The target is a bacterial DUF4031 domain-containing protein.

Target sequence: MKPLNRKPRLTYYCDKNRHLVCTPYSRENLDKMADRLGIGRHWFHKHHYDIPARRIGEIMNKCTIVSSKDIVRIIRNEYE

Starting nanobody, numbered sequentially along the chain: EVQLVESGGGLVQAGGSLRLSCVASGISIRYLPLAWYRQPPGNERDWVATIVKQYQVYADSVKGRFTVSRDNAKNTLYLQMNSLEPEDTATYYCWDDSNKIWGQGTLVTVSS

Backbone model:
Amino acid sequence: MKPLNRKPRLTYYCDKNRHLVCTPYSRENLDKMADRLGIGRHWFHKHHYDIPARRIGEIMNKCTIVSSKDIVRIIRNEYE
Amino acid sequence: EVQLVESGGGLVQAGGSLRLSCVASGISIRYLPLAWYRQPPGNERDWVATIVKQYQVYADSVKGRFTVSRDNAKNTLYLQMNSLEPEDTATYYCWDDSNKIWGQGTLVTVSS
């Protein structure tokens, strides 16, 4: 029997335009990612979070850096 | 103690180029996320560029004109600024995101 309170495993992705998403992709998981990274909800824009400029180095270092096309694929659940 | 020291600023005509340096001491920059900011006279500090791992990220206003890079052997971060415009006039700072440390700044003045 698996533990009931296990956190879902999220993989964070960003592109050079400071767009931030995760897999598995869902609004719920994007919000969990933001909470874990300490990013406020006002950085959310339609389908992704933006990385605050002052935290680019910190946050991108925790991400797999991908192309903007890959960001779109992740949003559409078509990545890998 | 970690310190960042910028140099290479000066007066340059519009259309010209400058290369800024930021020498780090007290820490190796090899894997460190580092950034350039600029503060135009009487204005807030604006983000310019960040280098993280092998990736470079730029503000829209400088894309295609500025290049951020590092030389691990010299423990130095660079900003190559080409096609300079009067709007690029500012004090330029390097920023160490991991230790939350600013350099002292180097002034760039672009005359038209």
């Amino acid at each position: 029997m698996k533990p009931l309170n296990r956190k879902p495993r999220l993989t964070y992705y960003c592109d050079k335009n400071r767009h931030l998403v995760c897999t598995p992709y869902s609004r719920e998981n994007l919000d969990k990612m933001a909470d874990r990274l300490g990013i406020g909800r006002h950085w959310f824009h339609k389908h992704h979070y933006d990385i605050p400029a002052r935290r680019i180095g910190e946050i991108m270092n925790k991400c797999t850096i991908v192309s903007s096309k890959d960001i779109v694929r992740i949003i559409r659940n078509e990545y890998e | 103690e970690v310190q960042l020291v910028e140099s290479g600023g000066g007066l340059v005509q519009a259309g010209g180029s400058l290369r800024l340096s930021c020498v780090a001491s007290g820490i190796s920059i090899r894997y460190l996320p580092l950034a350039w900011y600029r503060q135009p006279p009487g204005n807030e500090r604006d983000w310019v560029a960040t280098i993280v791992k092998q990736y470079q990220v730029y503000a829209d206003s400088v894309k295609g004109r500025f290049t951020v890079s590092r030389d691990n052997a010299k423990n130095t971060l660079y900003l190559q600024m080409n096609s300079l415009e009067p709007e690029d006039t500012a004090t330029y700072y390097c920023w160490d995101d991991s230790n939350k440390i600013w350099g002292q700044g180097t002034l760039v003045t672009v005359s038209s």

All structures and binding changes here are computed predictions, not measurements.

With V52H+K53Y, predicted affinity falls far below that of the parent sequence, here the starting nanobody. In the parent's CDR2, Val52 rests against target Met60 and Asn61, while Lys53 hydrogen-bonds to the backbone of Asn61. The variant has no reliably modelled binding pose. Two rings may crowd this spot, but their effects cannot be separated.

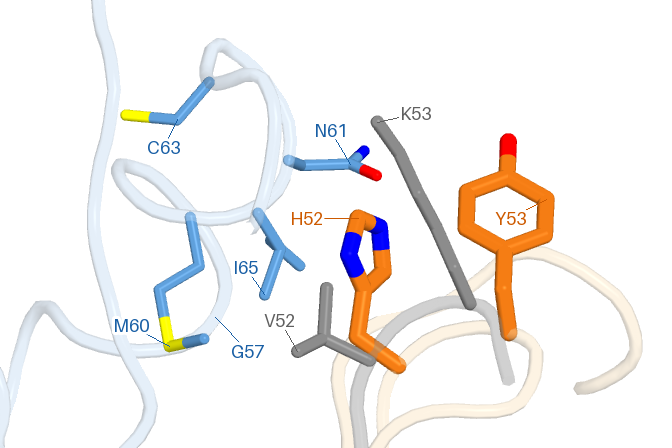
V52H+K53Y is laid onto the parent's pose near target Met60 and Asn61, with old side chains gray, new ones orange and target residues blue. Dashes in these pictures mark polar contacts in a single prediction; only those that persist from model to model count as bonds in the text.

Carrying V52I+D97Y, the modelled complex appears much less stable than the parent. Ile52 adds a carbon where valine meets target Met60 and Asn61, and Tyr97 removes a CDR3 acid that hydrogen-bonds to the backbone of target Glu58. No dependable pose emerges to show which replacement is responsible.

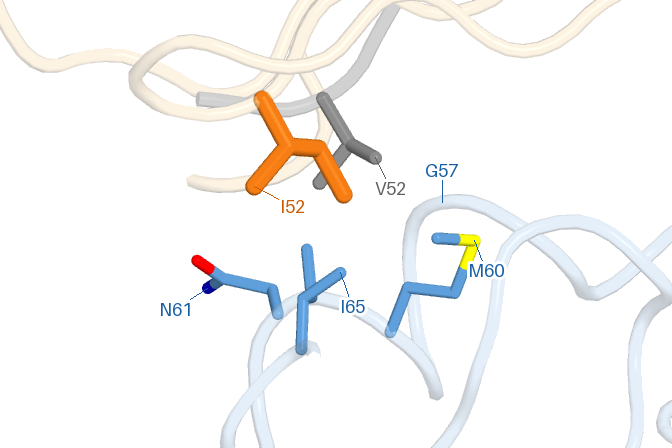
V52I is shown with target Gly57, Met60, Asn61 and Ile65.

The binder bearing R30E is predicted to engage the target about as tightly as the parent does. Neither arginine nor glutamate at this CDR1 position makes lasting contact, which probably explains why reversing the charge matters so little. Framework Lys63 loses its hydrogen bond to target Asn17 without evident cost. The parent sequence is kept.

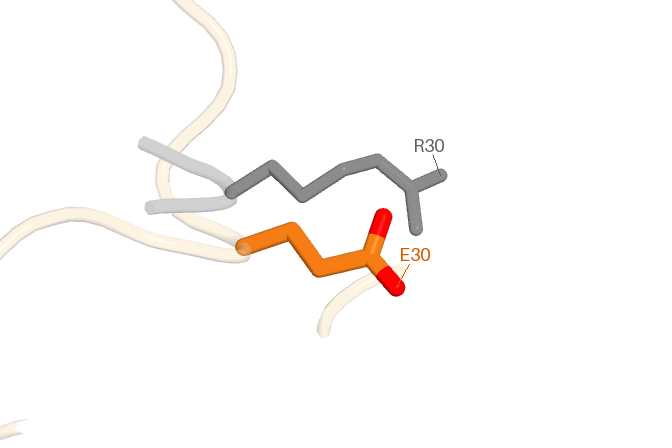
R30E is shown with no target residue close enough to draw.

For K53R+D97Y, predicted affinity improves over the parent. Arg53 keeps lysine's hydrogen bond to the backbone of target Asn61 and also bonds to that residue's side chain and the backbone of Cys63, as suits a guanidinium group with several donors. Tyr97 gives up aspartate's hydrogen bond but removes a negative charge beside target Glu58, and lies against Arg55, Gly57 and Glu58. Either replacement could supply the gain, and both enter the parent sequence. Tyrosine's acceptance here also casts suspicion on the earlier V52I.

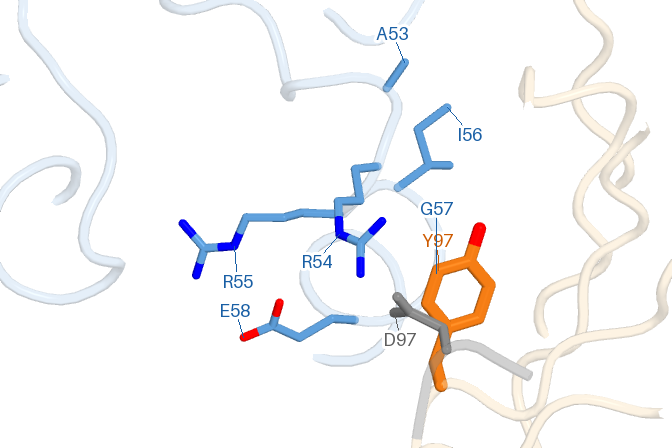
D97Y is shown beside the target stretch from Ala53 to Glu58.

Carrying R53S+Y55F, the complex is predicted to be far less stable than the parent, and no convincing pose is found. Serine is probably too short to reproduce arginine's bonds to target Asn61 and Cys63. Phenylalanine removes the hydroxyl from a CDR2 ring that touches target Lys16 and Ile65, and its share in the loss is unknown.

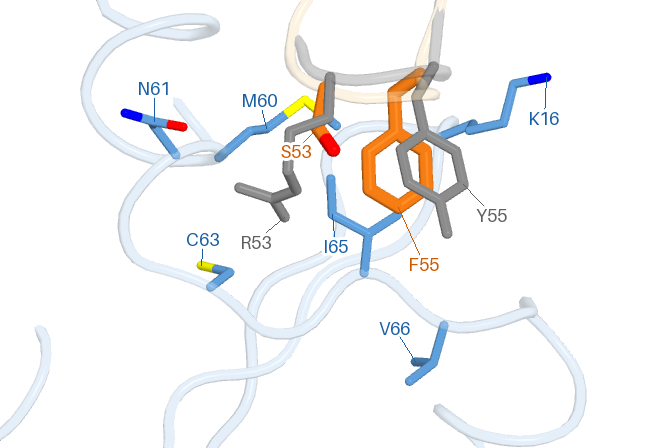
R53S+Y55F is overlaid on the parent's pose near target Lys16, Asn61, Cys63 and Ile65.

The binder bearing Y55I+Q56H is expected to hold the target less tightly than the parent does. Ile55 still touches target Lys16 and Ile65, but His56 loses glutamine's faint contact with Lys16. Nearby, binder Arg53 trades its bond to the backbone of target Asn61 for one to that of Met60. The missing ring at 55 or this rearrangement may contribute.

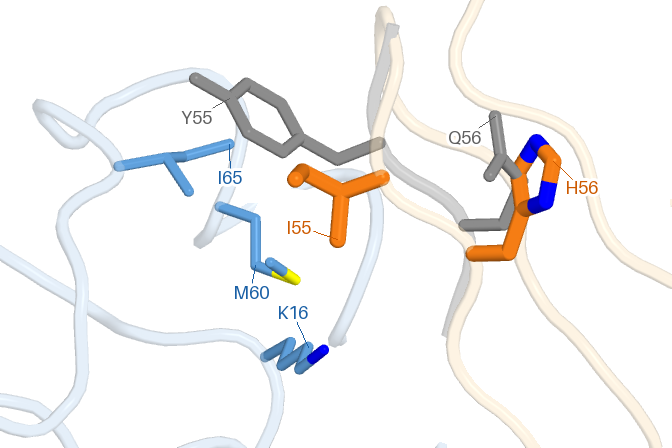
Y55I+Q56H is shown with target Lys16, Met60 and Ile65.

With T50V, predicted affinity rises above the parent's. Both side chains at this CDR2 position sit against Ile56 in the target's helix. Valine has nearly the shape of threonine but carries a methyl in place of the hydroxyl, plausibly a better match for a hydrocarbon neighbor. Binder Val52 also gains contact with target Ile65. Val50 is carried forward.

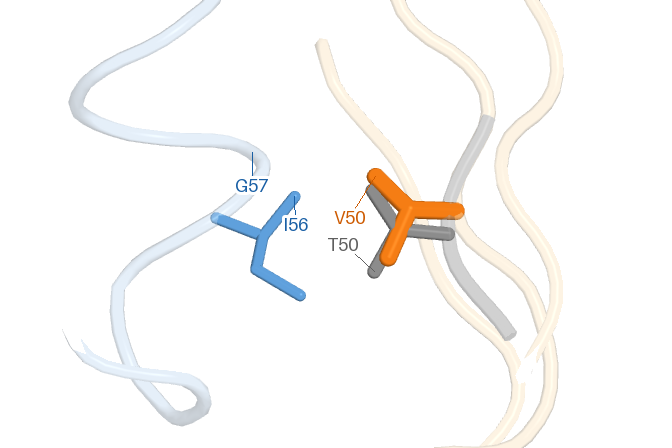
T50V is shown with target Ile56 and Gly57.

Carrying Y97G, the modelled complex appears less stable than the parent. Tyrosine covers target Gly57 and Glu58, whereas glycine makes no persistent contact. Framework Tyr37 gains a hydrogen bond to the backbone of target Ala53, apparently too little to compensate. Since glycine is also uncharged, this single replacement suggests that the ring contributes something beyond removing the original acid.

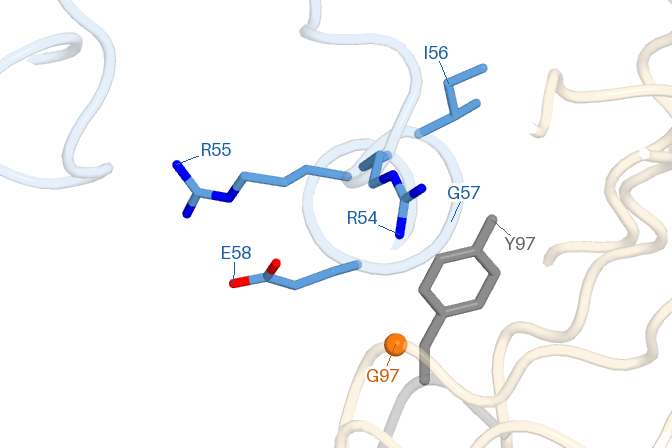
Y97G is shown beside target residues Arg54 to Glu58.

The binder bearing Y55H+V57I is predicted to engage the target more tightly than the parent does. His55 keeps a flat ring against target Lys16 and Ile65, while Ile57 meets Lys16 and Met60 as valine does, with one more carbon. Their partners are unchanged, so a closer fit is only an inference. Elsewhere, binder Tyr37 bonds to the backbone of target Ala53, and binder Tyr97 reaches target Ile56. Neither replacement can be credited alone, and both join the parent sequence.

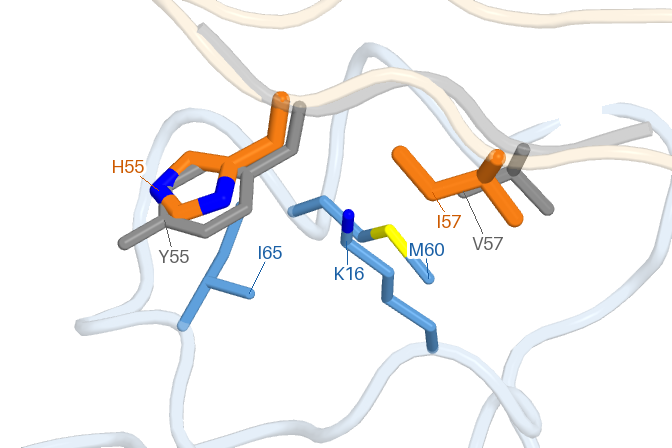
Y55H+V57I is shown with target Lys16, Met60 and Ile65.

For H55I, predicted affinity drops relative to the parent. Isoleucine touches the same target residues, Lys16 and Ile65, but the backbone of neighboring binder Gln56 loses a hydrogen bond to Lys16. A flat ring may position this part of CDR2 better than a branched chain does, which would also fit the earlier variant containing Y55I.

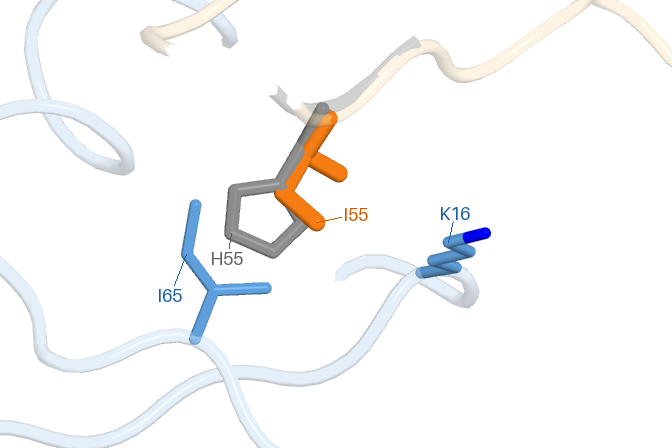
H55I is shown with target Lys16 and Ile65.

Carrying Q56R+Y97Q, the modelled complex looks far less stable than the parent. Arg56 only grazes target Lys16, and the backbone hydrogen bond made at this position disappears. The parent's Tyr97 spans target Arg55 through Glu58 and bonds to the backbone of Gly57, whereas Gln97 touches only Glu58. Both sites lose interactions, so both may contribute.

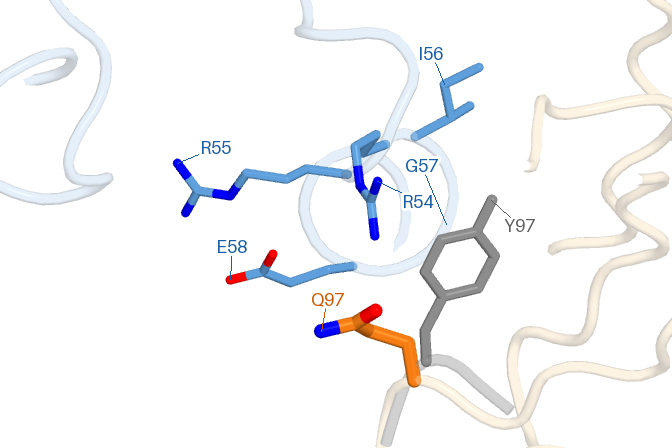
Y97Q is shown beside target residues Arg54 to Glu58.

The binder bearing V50S+I57L is expected to grip the target much less tightly than the parent does. Ser50 still meets target Ile56, and Leu57 still meets target Lys16 and Met60. However, binder Pro33 and Val52 lose contact with target Asn61, and Val52 also leaves Ile65, while the framework gains contacts with target Asn17, Arg18 and Arg54. A small polar residue at 50, different branching at 57, or both may shift the binder away from the helix.

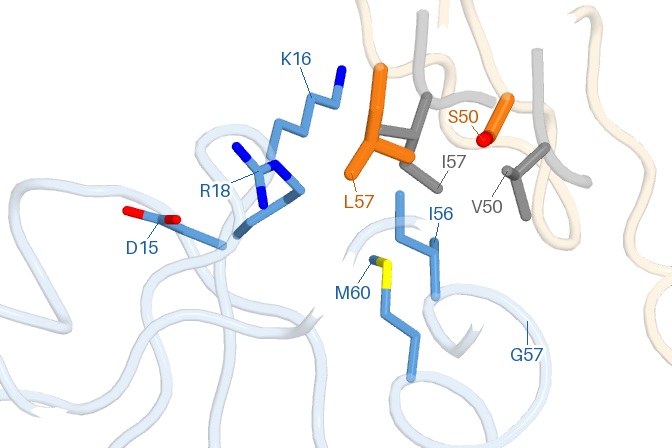
V50S+I57L is shown with target Lys16, Ile56 and Met60.

With R53W, predicted affinity falls sharply from the parent's, and the variant cannot be placed on the target with confidence. Arginine bonds to target Asn61 and Cys63, just past the helix. Tryptophan is rigid and bulky, with a single side-chain donor, and probably cannot rebuild that network. This time the loss belongs to position 53 alone.

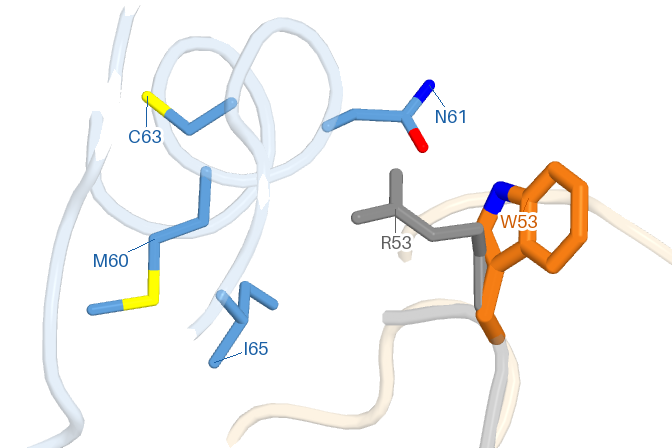
R53W is laid onto the parent's pose near target Met60, Asn61, Cys63 and Ile65.

Carrying R53L+Y97K, the complex is computed to be much less stable than the parent, with no trustworthy pose. Leucine's side chain cannot hydrogen-bond to target Asn61 or Cys63. Lys97 could in principle pair with target Glu58, but it removes the ring covering Arg55 through Glu58, and its own effect remains unresolved.

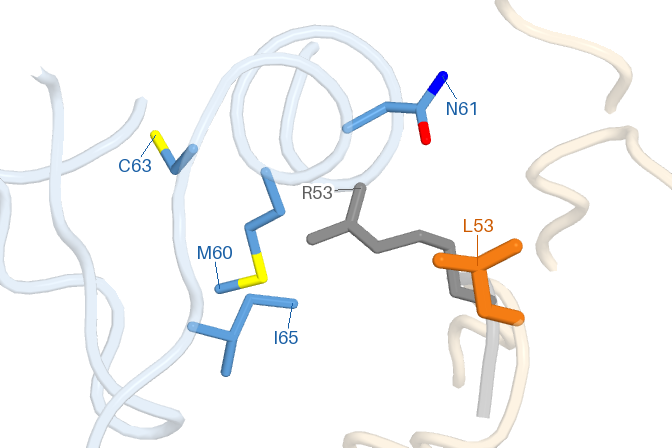
R53L is overlaid on the parent's pose near target Asn61 and Cys63.

The binder bearing Q56E+Y97D is predicted to engage the target far less tightly than the parent does. Glu56 preserves the backbone hydrogen bond to target Lys16. Asp97 touches only target Glu58, bringing like charges together again and giving up tyrosine's broad contact and its bond to Gly57. The contacts point toward position 97, although Q56E is not tested alone.

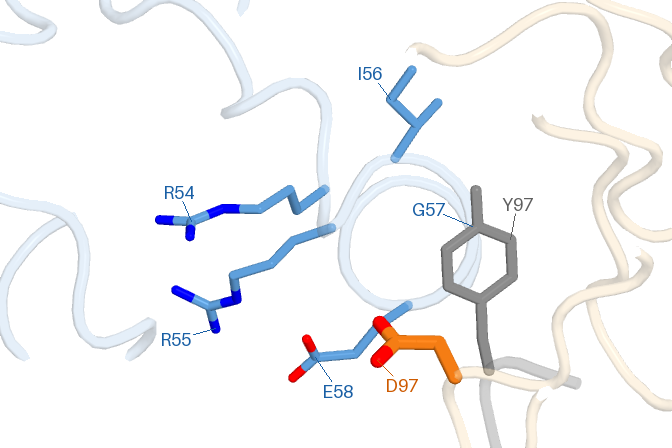
Y97D is shown beside target residues Arg54 to Glu58.

For P33F+R53K, predicted affinity lies far below the parent's, and no reliable pose remains. Phenylalanine puts a large ring where compact Pro33 of CDR1 fits against target Gly57 and Asn61. Lysine keeps the charge at 53 but has fewer donors than arginine. Because the starting nanobody adopts a pose with Lys53, crowding by Phe33 is a plausible, unproven cause.

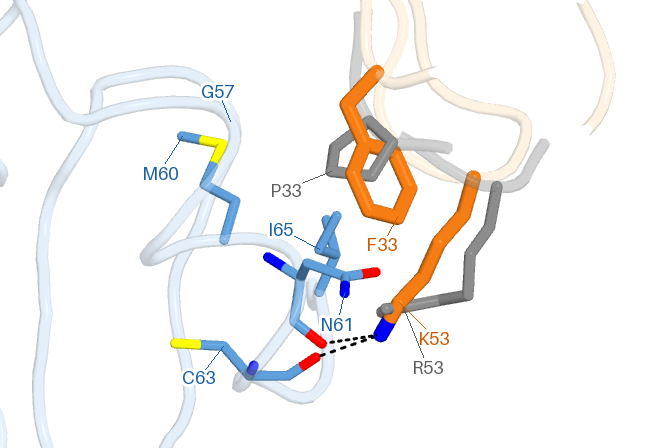
P33F+R53K is laid onto the parent's pose near target Gly57, Asn61 and Cys63.

The best design overall carries T50V+K53R+Y55H+V57I+D97Y. Its interface is modelled with confidence, and its predicted binding is far stronger than that of the starting nanobody.

Final sequence: EVQLVESGGGLVQAGGSLRLSCVASGISIRYLPLAWYRQPPGNERDWVAVIVRQHQIYADSVKGRFTVSRDNAKNTLYLQMNSLEPEDTATYYCWDYSNKIWGQGTLVTVSS

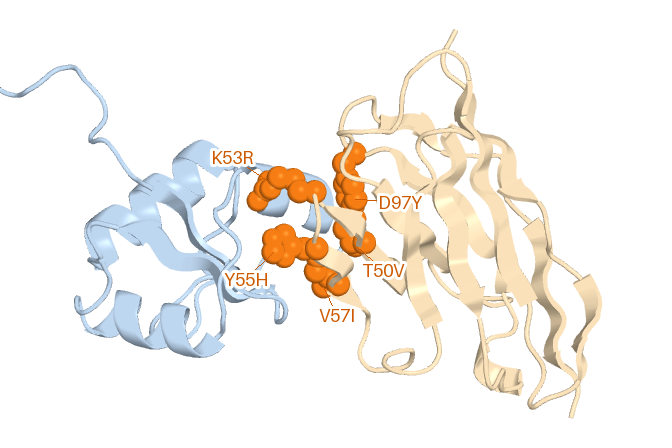
The final complex is shown with the target pale blue, the binder pale orange and the side chains that differ from the start as orange spheres.

The predictions favor a binder that fits closely along the target helix from Ile56 to Asn61 and hydrogen-bonds to the backbone at both ends. Compact nonpolar side chains suit the middle: binder Val50 against target Ile56, Val52 against Met60, Asn61 and Ile65, Ile57 against Lys16 and Met60, and Pro33 against Gly57 and Asn61. Framework Trp47 adds contact with target Ile56, while Tyr37 bonds to the backbone of target Ala53 and Arg54.

At one end of the helix, the predictions favor arginine at binder position 53, donating hydrogen bonds to target Asn61 and Cys63. At the other, they favor tyrosine at binder position 97, spread across target Arg55 through Glu58. A ring such as histidine suits binder position 55, beside the backbone bond from binder Gln56 to target Lys16.

The changes to avoid, on these predictions, are tryptophan at binder position 53, isoleucine at 55 and glycine at 97, each unfavorable alone. Paired replacements also caution against other uncharged residues at 53, extra bulk at 33 or 52, serine at 50 combined with leucine at 57, and an acid at 97 beside target Glu58.